# Side-chain swaps in a minibinder for an HxlR family regulator

## The starting design

The starting design is a 94-residue helical minibinder set against an HxlR family transcriptional regulator from Actinomycetes. All structures and binding outcomes here are computed, not measured.

Target sequence: MVTKQFEGLPEDADLRRADSLAREIFSDIANKWALLIIEALSERTLRFNELRTEVQGISHKMLTQNLRMLERNGLVEREVYPTVPPRVEYTLTEPGQGLRATVDAMCDWTQRYLRDIEAARRR

Starting binder sequence: SRRERREAFRELLDIFEDPDEDDAEVVNDFFSEPLFIFFLVVQLKEKGTLTEKVKAALRTFFYSAVARFVKETGPKYPLIVDISTKIFESIINS

Modelled complex:
Amino acid sequence: MVTKQFEGLPEDADLRRADSLAREIFSDIANKWALLIIEALSERTLRFNELRTEVQGISHKMLTQNLRMLERNGLVEREVYPTVPPRVEYTLTEPGQGLRATVDAMCDWTQRYLRDIEAARRR
Amino acid sequence: SRRERREAFRELLDIFEDPDEDDAEVVNDFFSEPLFIFFLVVQLKEKGTLTEKVKAALRTFFYSAVARFVKETGPKYPLIVDISTKIFESIINS
Repeated sequence: MVTKQFEGLPEDADLRRADSLAREIFSDIANKWALLIIEALSERTLRFNELRTEVQGISHKMLTQNLRMLERNGLVEREVYPTVPPRVEYTLTEPGQGLRATVDAMCDWTQRYLRDIEAARRR
Repeated sequence: SRRERREAFRELLDIFEDPDEDDAEVVNDFFSEPLFIFFLVVQLKEKGTLTEKVKAALRTFFYSAVARFVKETGPKYPLIVDISTKIFESIINS
């Protein structure tokens, strides 16, 4: 159980339950592939192979696992169209779009300080 | 460009994915806390409710998580600590 909640932030029981659920979700998505998938889906709905192209280096297995996790957490919606063969598409849900702003802030910071990051990594 | 932006973001994320295998779980557990805090800061700013009192609480939470991480890992990952801190300060002050 995560015991380090925000002291002095909203304290009602509903907010505490939402905080606990959010921590479980963030534990699941705190990984490179999940965050890159969220970034890729922020612009448009994508099919599986399009996601593999956009998220360079991800394996089929890692993409499948992360999409299932994101869907289970309510962040990605999977739709199957009855074509021959069936077409499957992935879209960020409204909660998933909420994470987009966080990802955007991290990306903006990265672009702003790229030189500092590169120097630090070479130490 | 968008490709360059994504690649820079991937390089940032690789910092958190490059620990010793012995420490992988500890580093992953740590990363989830700053990520959640980043989310909260962004959401509270959008709602206009990121007051100075709330900022103080978020700083306490963030630096407590850093202190626990450093206590557990020692001086092994100064880059993770430095980058997490720079991101946190950038988004909370922007």

Binder helix 1 pairs arginines with acidic target residues around Glu39 and rests nonpolar side chains against target Leu35 and Leu36. Helix 2 covers a hydrophobic surface that includes target Phe26 and Met106, helix 3 reaches target Phe6, and helix 4 lies along target Trp109. Each trial makes swaps in the binder and is compared with the baseline, the best design so far.

## The surface around target Leu35

Predicted binding after p.Phe9Trp/p.Glu33Gln, the first trial, is much weaker. Binder Phe9 sits among target Leu35, Val103, Met106 and Cys107, while Glu33 only grazes target Arg23. The larger indole may not fit this site, but the variant has no reliable placement to inspect.

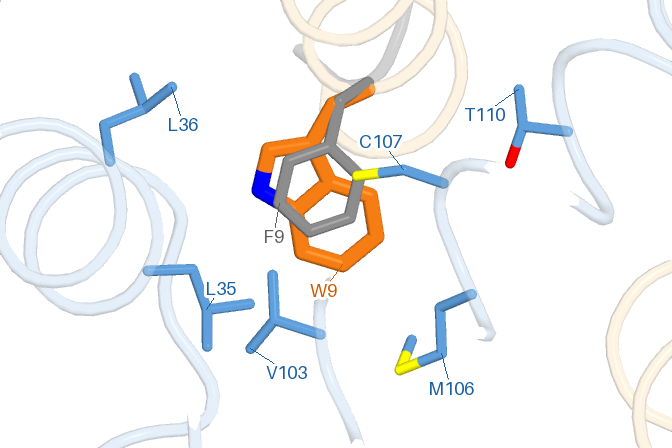
The p.Phe9Trp swap near target Leu35, Met106 and Cys107, with the old side chain gray, the new one orange and target residues blue. In every panel, a dashed line is a polar contact in that particular model; only those that persist from model to model count as bonds in the text.

There is reason to expect that p.Phe31Tyr/p.Phe38Asn makes binding far weaker. Both phenylalanines contact target Met106, and Phe31 also meets target Ala30 and Leu35. Adding a hydroxyl and an amide plausibly places polar groups where they lack partners.

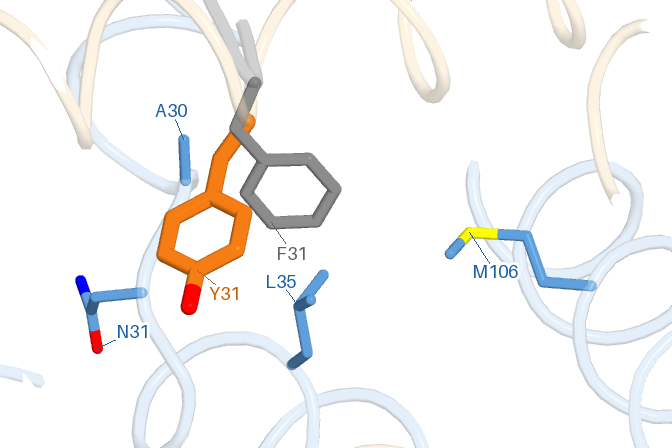
The p.Phe31Tyr swap with target Ala30, Leu35 and Met106.

With p.Leu13Tyr/p.Leu35His, the modelled affinity falls sharply. Binder Leu13 rests against target Lys32, Leu35 and Leu36, and binder Leu35 nestles among target Phe26, Ile29, Ala30, Leu35 and Met106. Polar rings seem poor replacements for either leucine, and no dependable complex emerges.

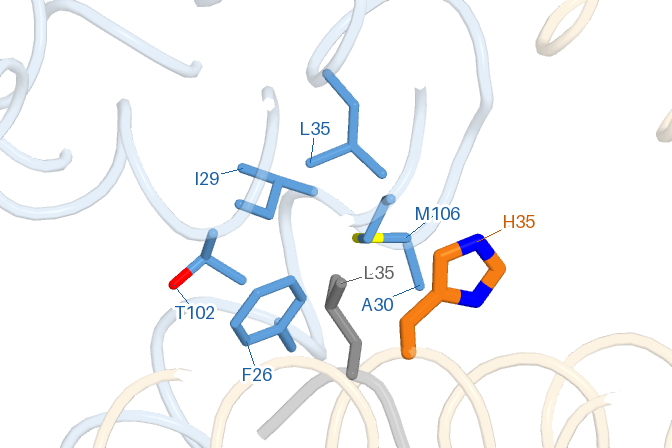
The p.Leu35His swap with target Phe26, Ile29 and Met106.

## Target Phe6 and the acidic patch

Relative to the baseline, p.Val42Ala/p.Phe61Tyr reduces predicted binding. Tyr61 keeps the contact with target Phe6 and adds a hydrogen bond to target Arg23, but Ala42 loses the valine's hold on target Ala101. That loss may outweigh the new bond and the contacts gained by binder Phe9 and Phe38.

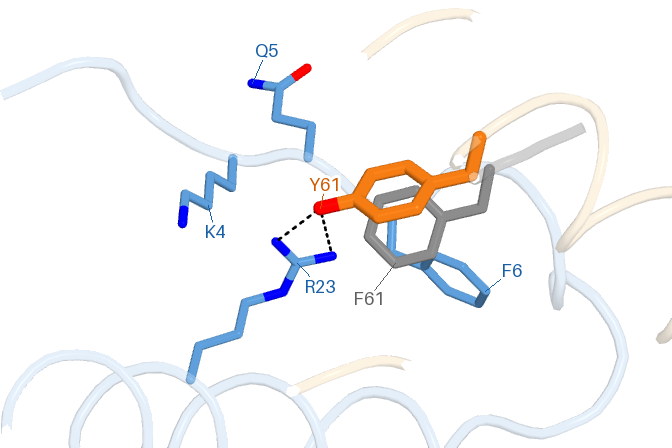
The p.Phe61Tyr swap with target Phe6 and Arg23.

The pair p.Arg5Tyr/p.Leu13Trp is computed to be strongly unfavorable. Binder Arg5 forms salt bridges with target Glu39, Asp104 and Asp108, which neutral tyrosine cannot replace. Tryptophan may also crowd the site that Leu13 occupies.

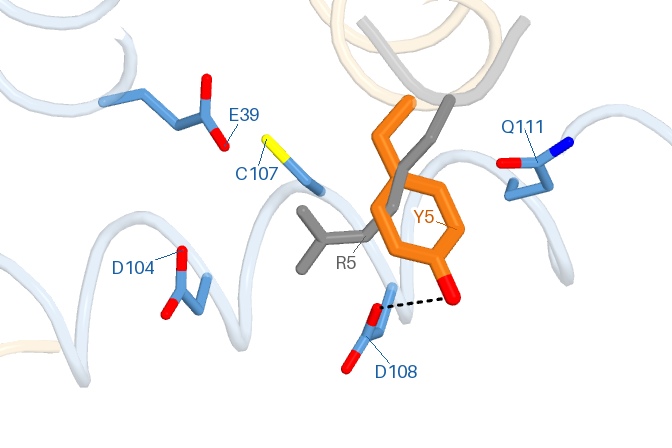
The p.Arg5Tyr swap with target Glu39, Asp104 and Asp108.

Binding after p.Phe36Thr/p.Leu79Ala is predicted to be much weaker. Binder Phe36 lies against target Phe6 and Phe26, and Leu79 against target Ala120 and Arg121. Both replacements are smaller and probably leave these surfaces poorly covered.

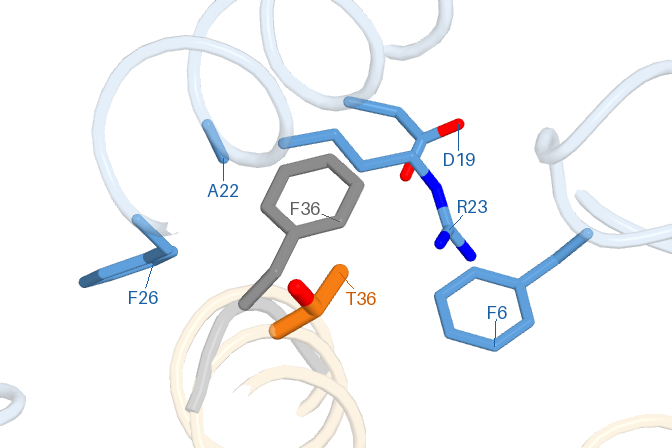
The p.Phe36Thr swap with target Phe6 and Phe26.

The p.Arg6Phe/p.Phe9Thr swaps are expected to weaken binding greatly. The first removes the charge that pairs with target Glu39 and Glu54, and the second takes the ring away from target Met106 and Cys107. Either loss could explain why the binder no longer settles convincingly.

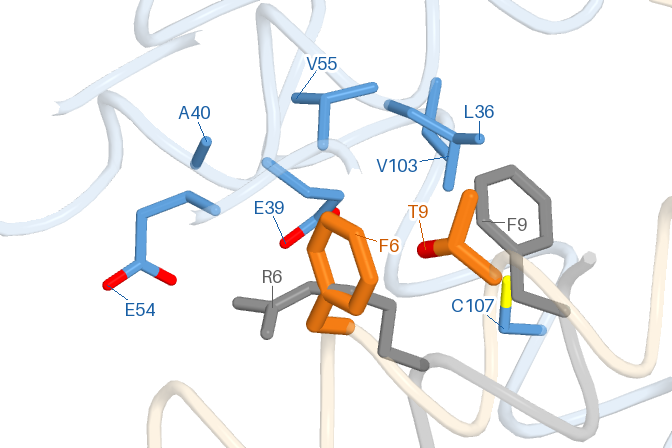
The p.Arg6Phe/p.Phe9Thr swaps with target Glu39, Glu54 and Cys107.

With p.Glu11Gly/p.Phe36Gly, predicted affinity drops steeply. Removing binder Glu11 should relieve repulsion from target Glu118, but position 36 loses its whole side chain beside target Phe26. Glycines may also loosen both helices.

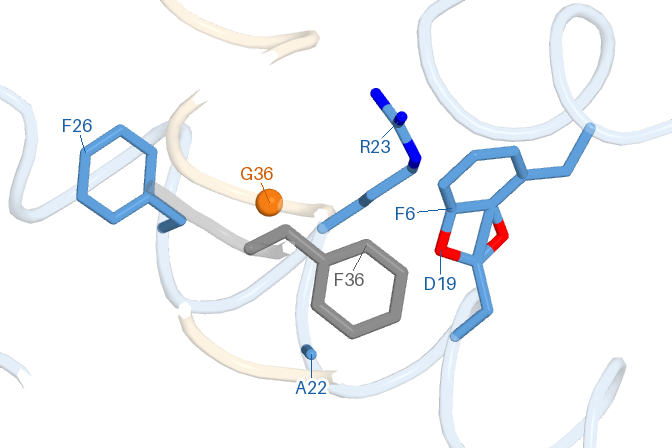
The p.Phe36Gly swap with target Phe6 and Phe26.

The p.Leu58Arg/p.Phe61Met variant improves modelled binding and becomes the baseline. Both old side chains contact target Phe6, whereas neither new one has a steady partner. Elsewhere, binder Arg6 gains a hydrogen bond to the target Glu54 backbone, Phe9 reaches target Glu39 and Leu12 meets target Trp109. Binder Leu40 leaves target Phe6, and Glu17 loses its bond to the target Lys32 backbone. The gain may reflect a small reseating of the binder, since the swapped residues' own contacts do not explain it.

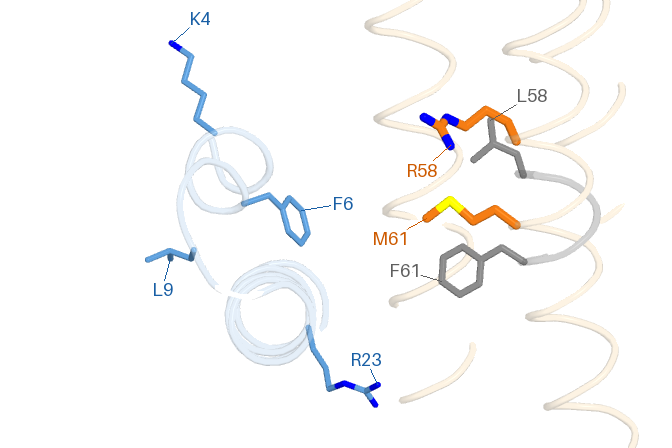
The p.Leu58Arg/p.Phe61Met swaps with target Phe6, Leu9 and Arg23.

## Binder Phe31 and the helix 1 arginines

For p.Phe31Pro/p.Phe36Leu, the prediction is highly unfavorable. In the baseline, binder Phe31 contacts target Ala30 and Leu35, and Phe36 contacts target Ala22 and Phe26. Leucine stays hydrophobic, whereas proline both removes an aromatic ring and may distort helix 2.

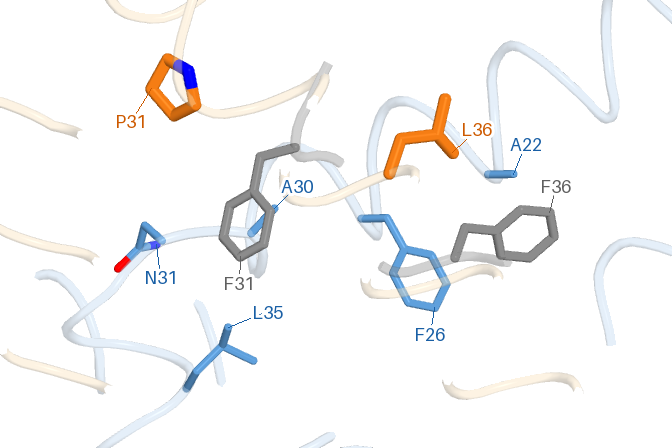
The p.Phe31Pro/p.Phe36Leu swaps, laid onto the earlier design's pose, with target Phe26, Ala30 and Leu35.

Computed binding after p.Arg10Thr/p.Phe31Leu is far weaker. Binder Arg10 sits near the like charge of target Lys32, but it also leans on target Leu36 and hydrogen-bonds to the target Gln56 backbone. Threonine probably cannot reach that far, and leucine may not reproduce the flat face of Phe31.

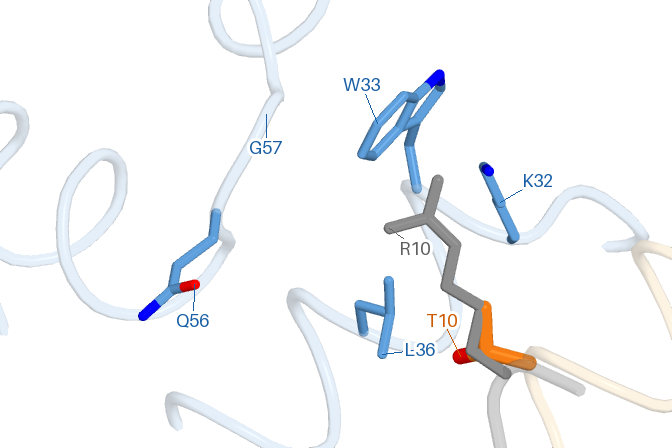
The p.Arg10Thr swap with target Lys32, Leu36 and Gln56.

There is reason to expect much weaker binding from p.Arg2Leu/p.Phe31Lys. Binder Arg2 forms salt bridges with target Glu39 and Glu43 and bonds to the Glu39 backbone. The swaps remove charge from an acidic site and add it to a nonpolar one, both likely mismatches.

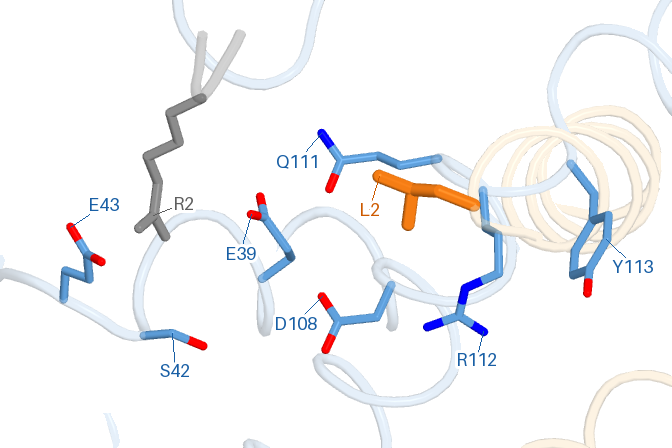
The p.Arg2Leu swap, laid onto the earlier design's pose, with target Glu39 and Glu43.

With p.Arg2Pro/p.Ile83Val, modelled affinity falls a long way. Valine shortens a side chain that rests on target Trp109, and proline forfeits the Arg2 salt bridges. Both Arg2 variants fare badly, which suggests that the charge matters, though neither isolates it.

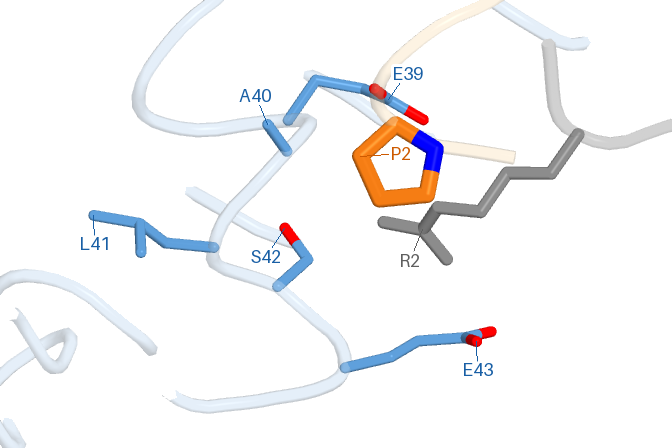
The p.Arg2Pro swap, laid onto the earlier design's pose, with target Glu39 and Glu43.

## Target Met106, Trp109 and the interface margins

Against the baseline, p.Phe38Lys/p.Glu46Lys greatly reduces predicted binding. Binder Glu46 only brushes target Ala101, while Phe38 covers target Met106. Like asparagine earlier, lysine probably suits that nonpolar neighbor poorly.

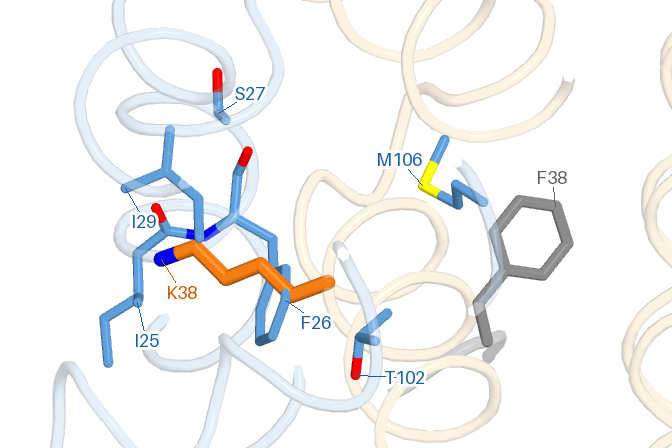
The p.Phe38Lys swap, laid onto the earlier design's pose, with target Thr102 and Met106.

The pair p.Phe36Leu/p.Ile87Met is computed to be favorable and is carried forward. Binder Leu36 keeps target Phe26 and trades target Ala22 for Arg23, while the longer Met87 retains target Trp109 and adds Met106. Binder Ile83 gains target Tyr113 and Glu17 recovers its backbone bond, although Arg5 and Phe9 give up some contacts. Leucine can thus be accommodated at position 36, pointing to proline as the likelier problem in p.Phe31Pro/p.Phe36Leu.

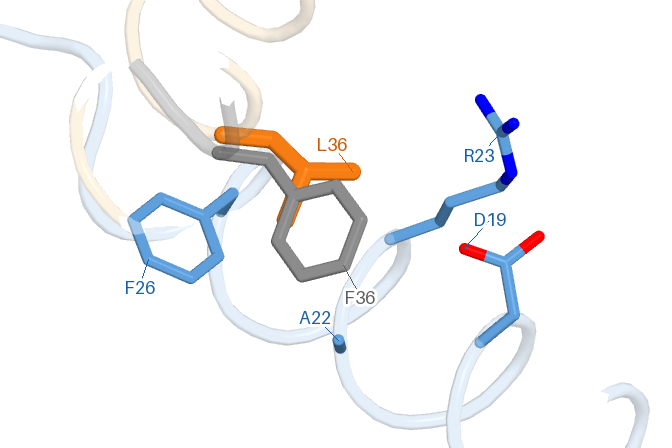
The p.Phe36Leu swap with target Ala22, Arg23 and Phe26.

Predicted binding after p.Ala8Lys/p.Leu13Lys is much weaker, with no trustworthy arrangement of the chains. Binder Ala8 lies only loosely against target Thr110, Gln111 and Leu114. Lysine at position 13 would replace a nonpolar contact and put positive charge beside target Lys32, a plausible cause.

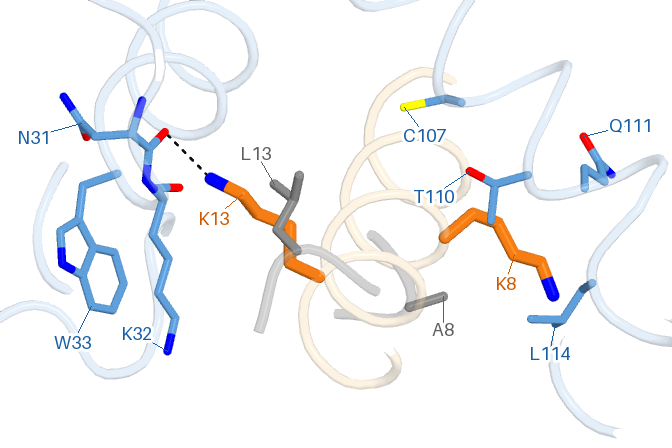
The p.Ala8Lys/p.Leu13Lys swaps with target Lys32, Thr110 and Leu114.

The p.Pro34Ala/p.Leu44Ser swaps are expected to strengthen binding and join the baseline. Neither old residue has a steady target contact, Ala34 gains none, and Ser44 only skims target Glu11. Binder Arg5 regains a bond to the target Asp104 backbone and Phe31 meets target Asn31, while Ser90 loses a bond to target Arg112. Removing a proline may steady helix 2, but direct contacts do not account for the result.

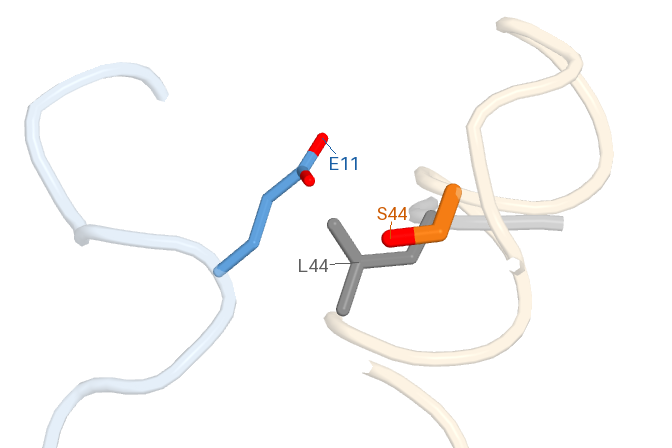
The p.Leu44Ser swap with target Glu11.

## The complex and what the target favors

The best design carries p.Pro34Ala/p.Phe36Leu/p.Leu44Ser/p.Leu58Arg/p.Phe61Met/p.Ile87Met. It is predicted to bind far better than the starting design, with a confidently modelled interface. In this complex, binder Arg58 bonds to the target Glu11 backbone and Met61 contacts target Leu15.

Final binder sequence: SRRERREAFRELLDIFEDPDEDDAEVVNDFFSEALLIFFLVVQSKEKGTLTEKVKAARRTMFYSAVARFVKETGPKYPLIVDISTKMFESIINS

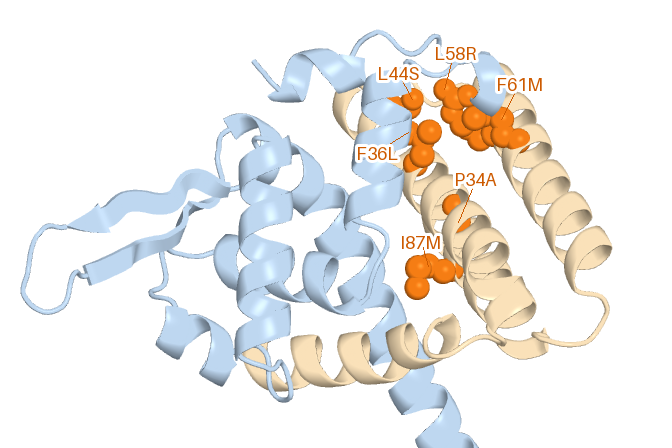
The whole final complex, with the target pale blue, the binder pale orange and side chains that differ from the start as orange spheres.

Because every trial pairs swaps, preferences at single positions are inferences. The predictions favor arginines at binder positions 2, 5 and 6, facing target Glu39, Glu43, Glu54, Asp104 and Asp108, and another at position 10 reaching the target Gln56 backbone. Over the nonpolar surface around target Leu35 and Met106, they favor phenylalanine at binder positions 9, 31 and 38 and leucine at 13 and 35. Binder position 36 appears to need a sizeable hydrophobic side chain against target Phe26, while Val42 covers target Ala101 and Ile83 and Met87 line target Trp109.

The predictions disfavor removing those arginines, putting polar or charged groups on the hydrophobic face, markedly enlarging or shrinking its side chains, and introducing glycine or proline into the contact helices. The modelled gains come from modest hydrophobic exchanges and from swaps at the margins that leave this core in place.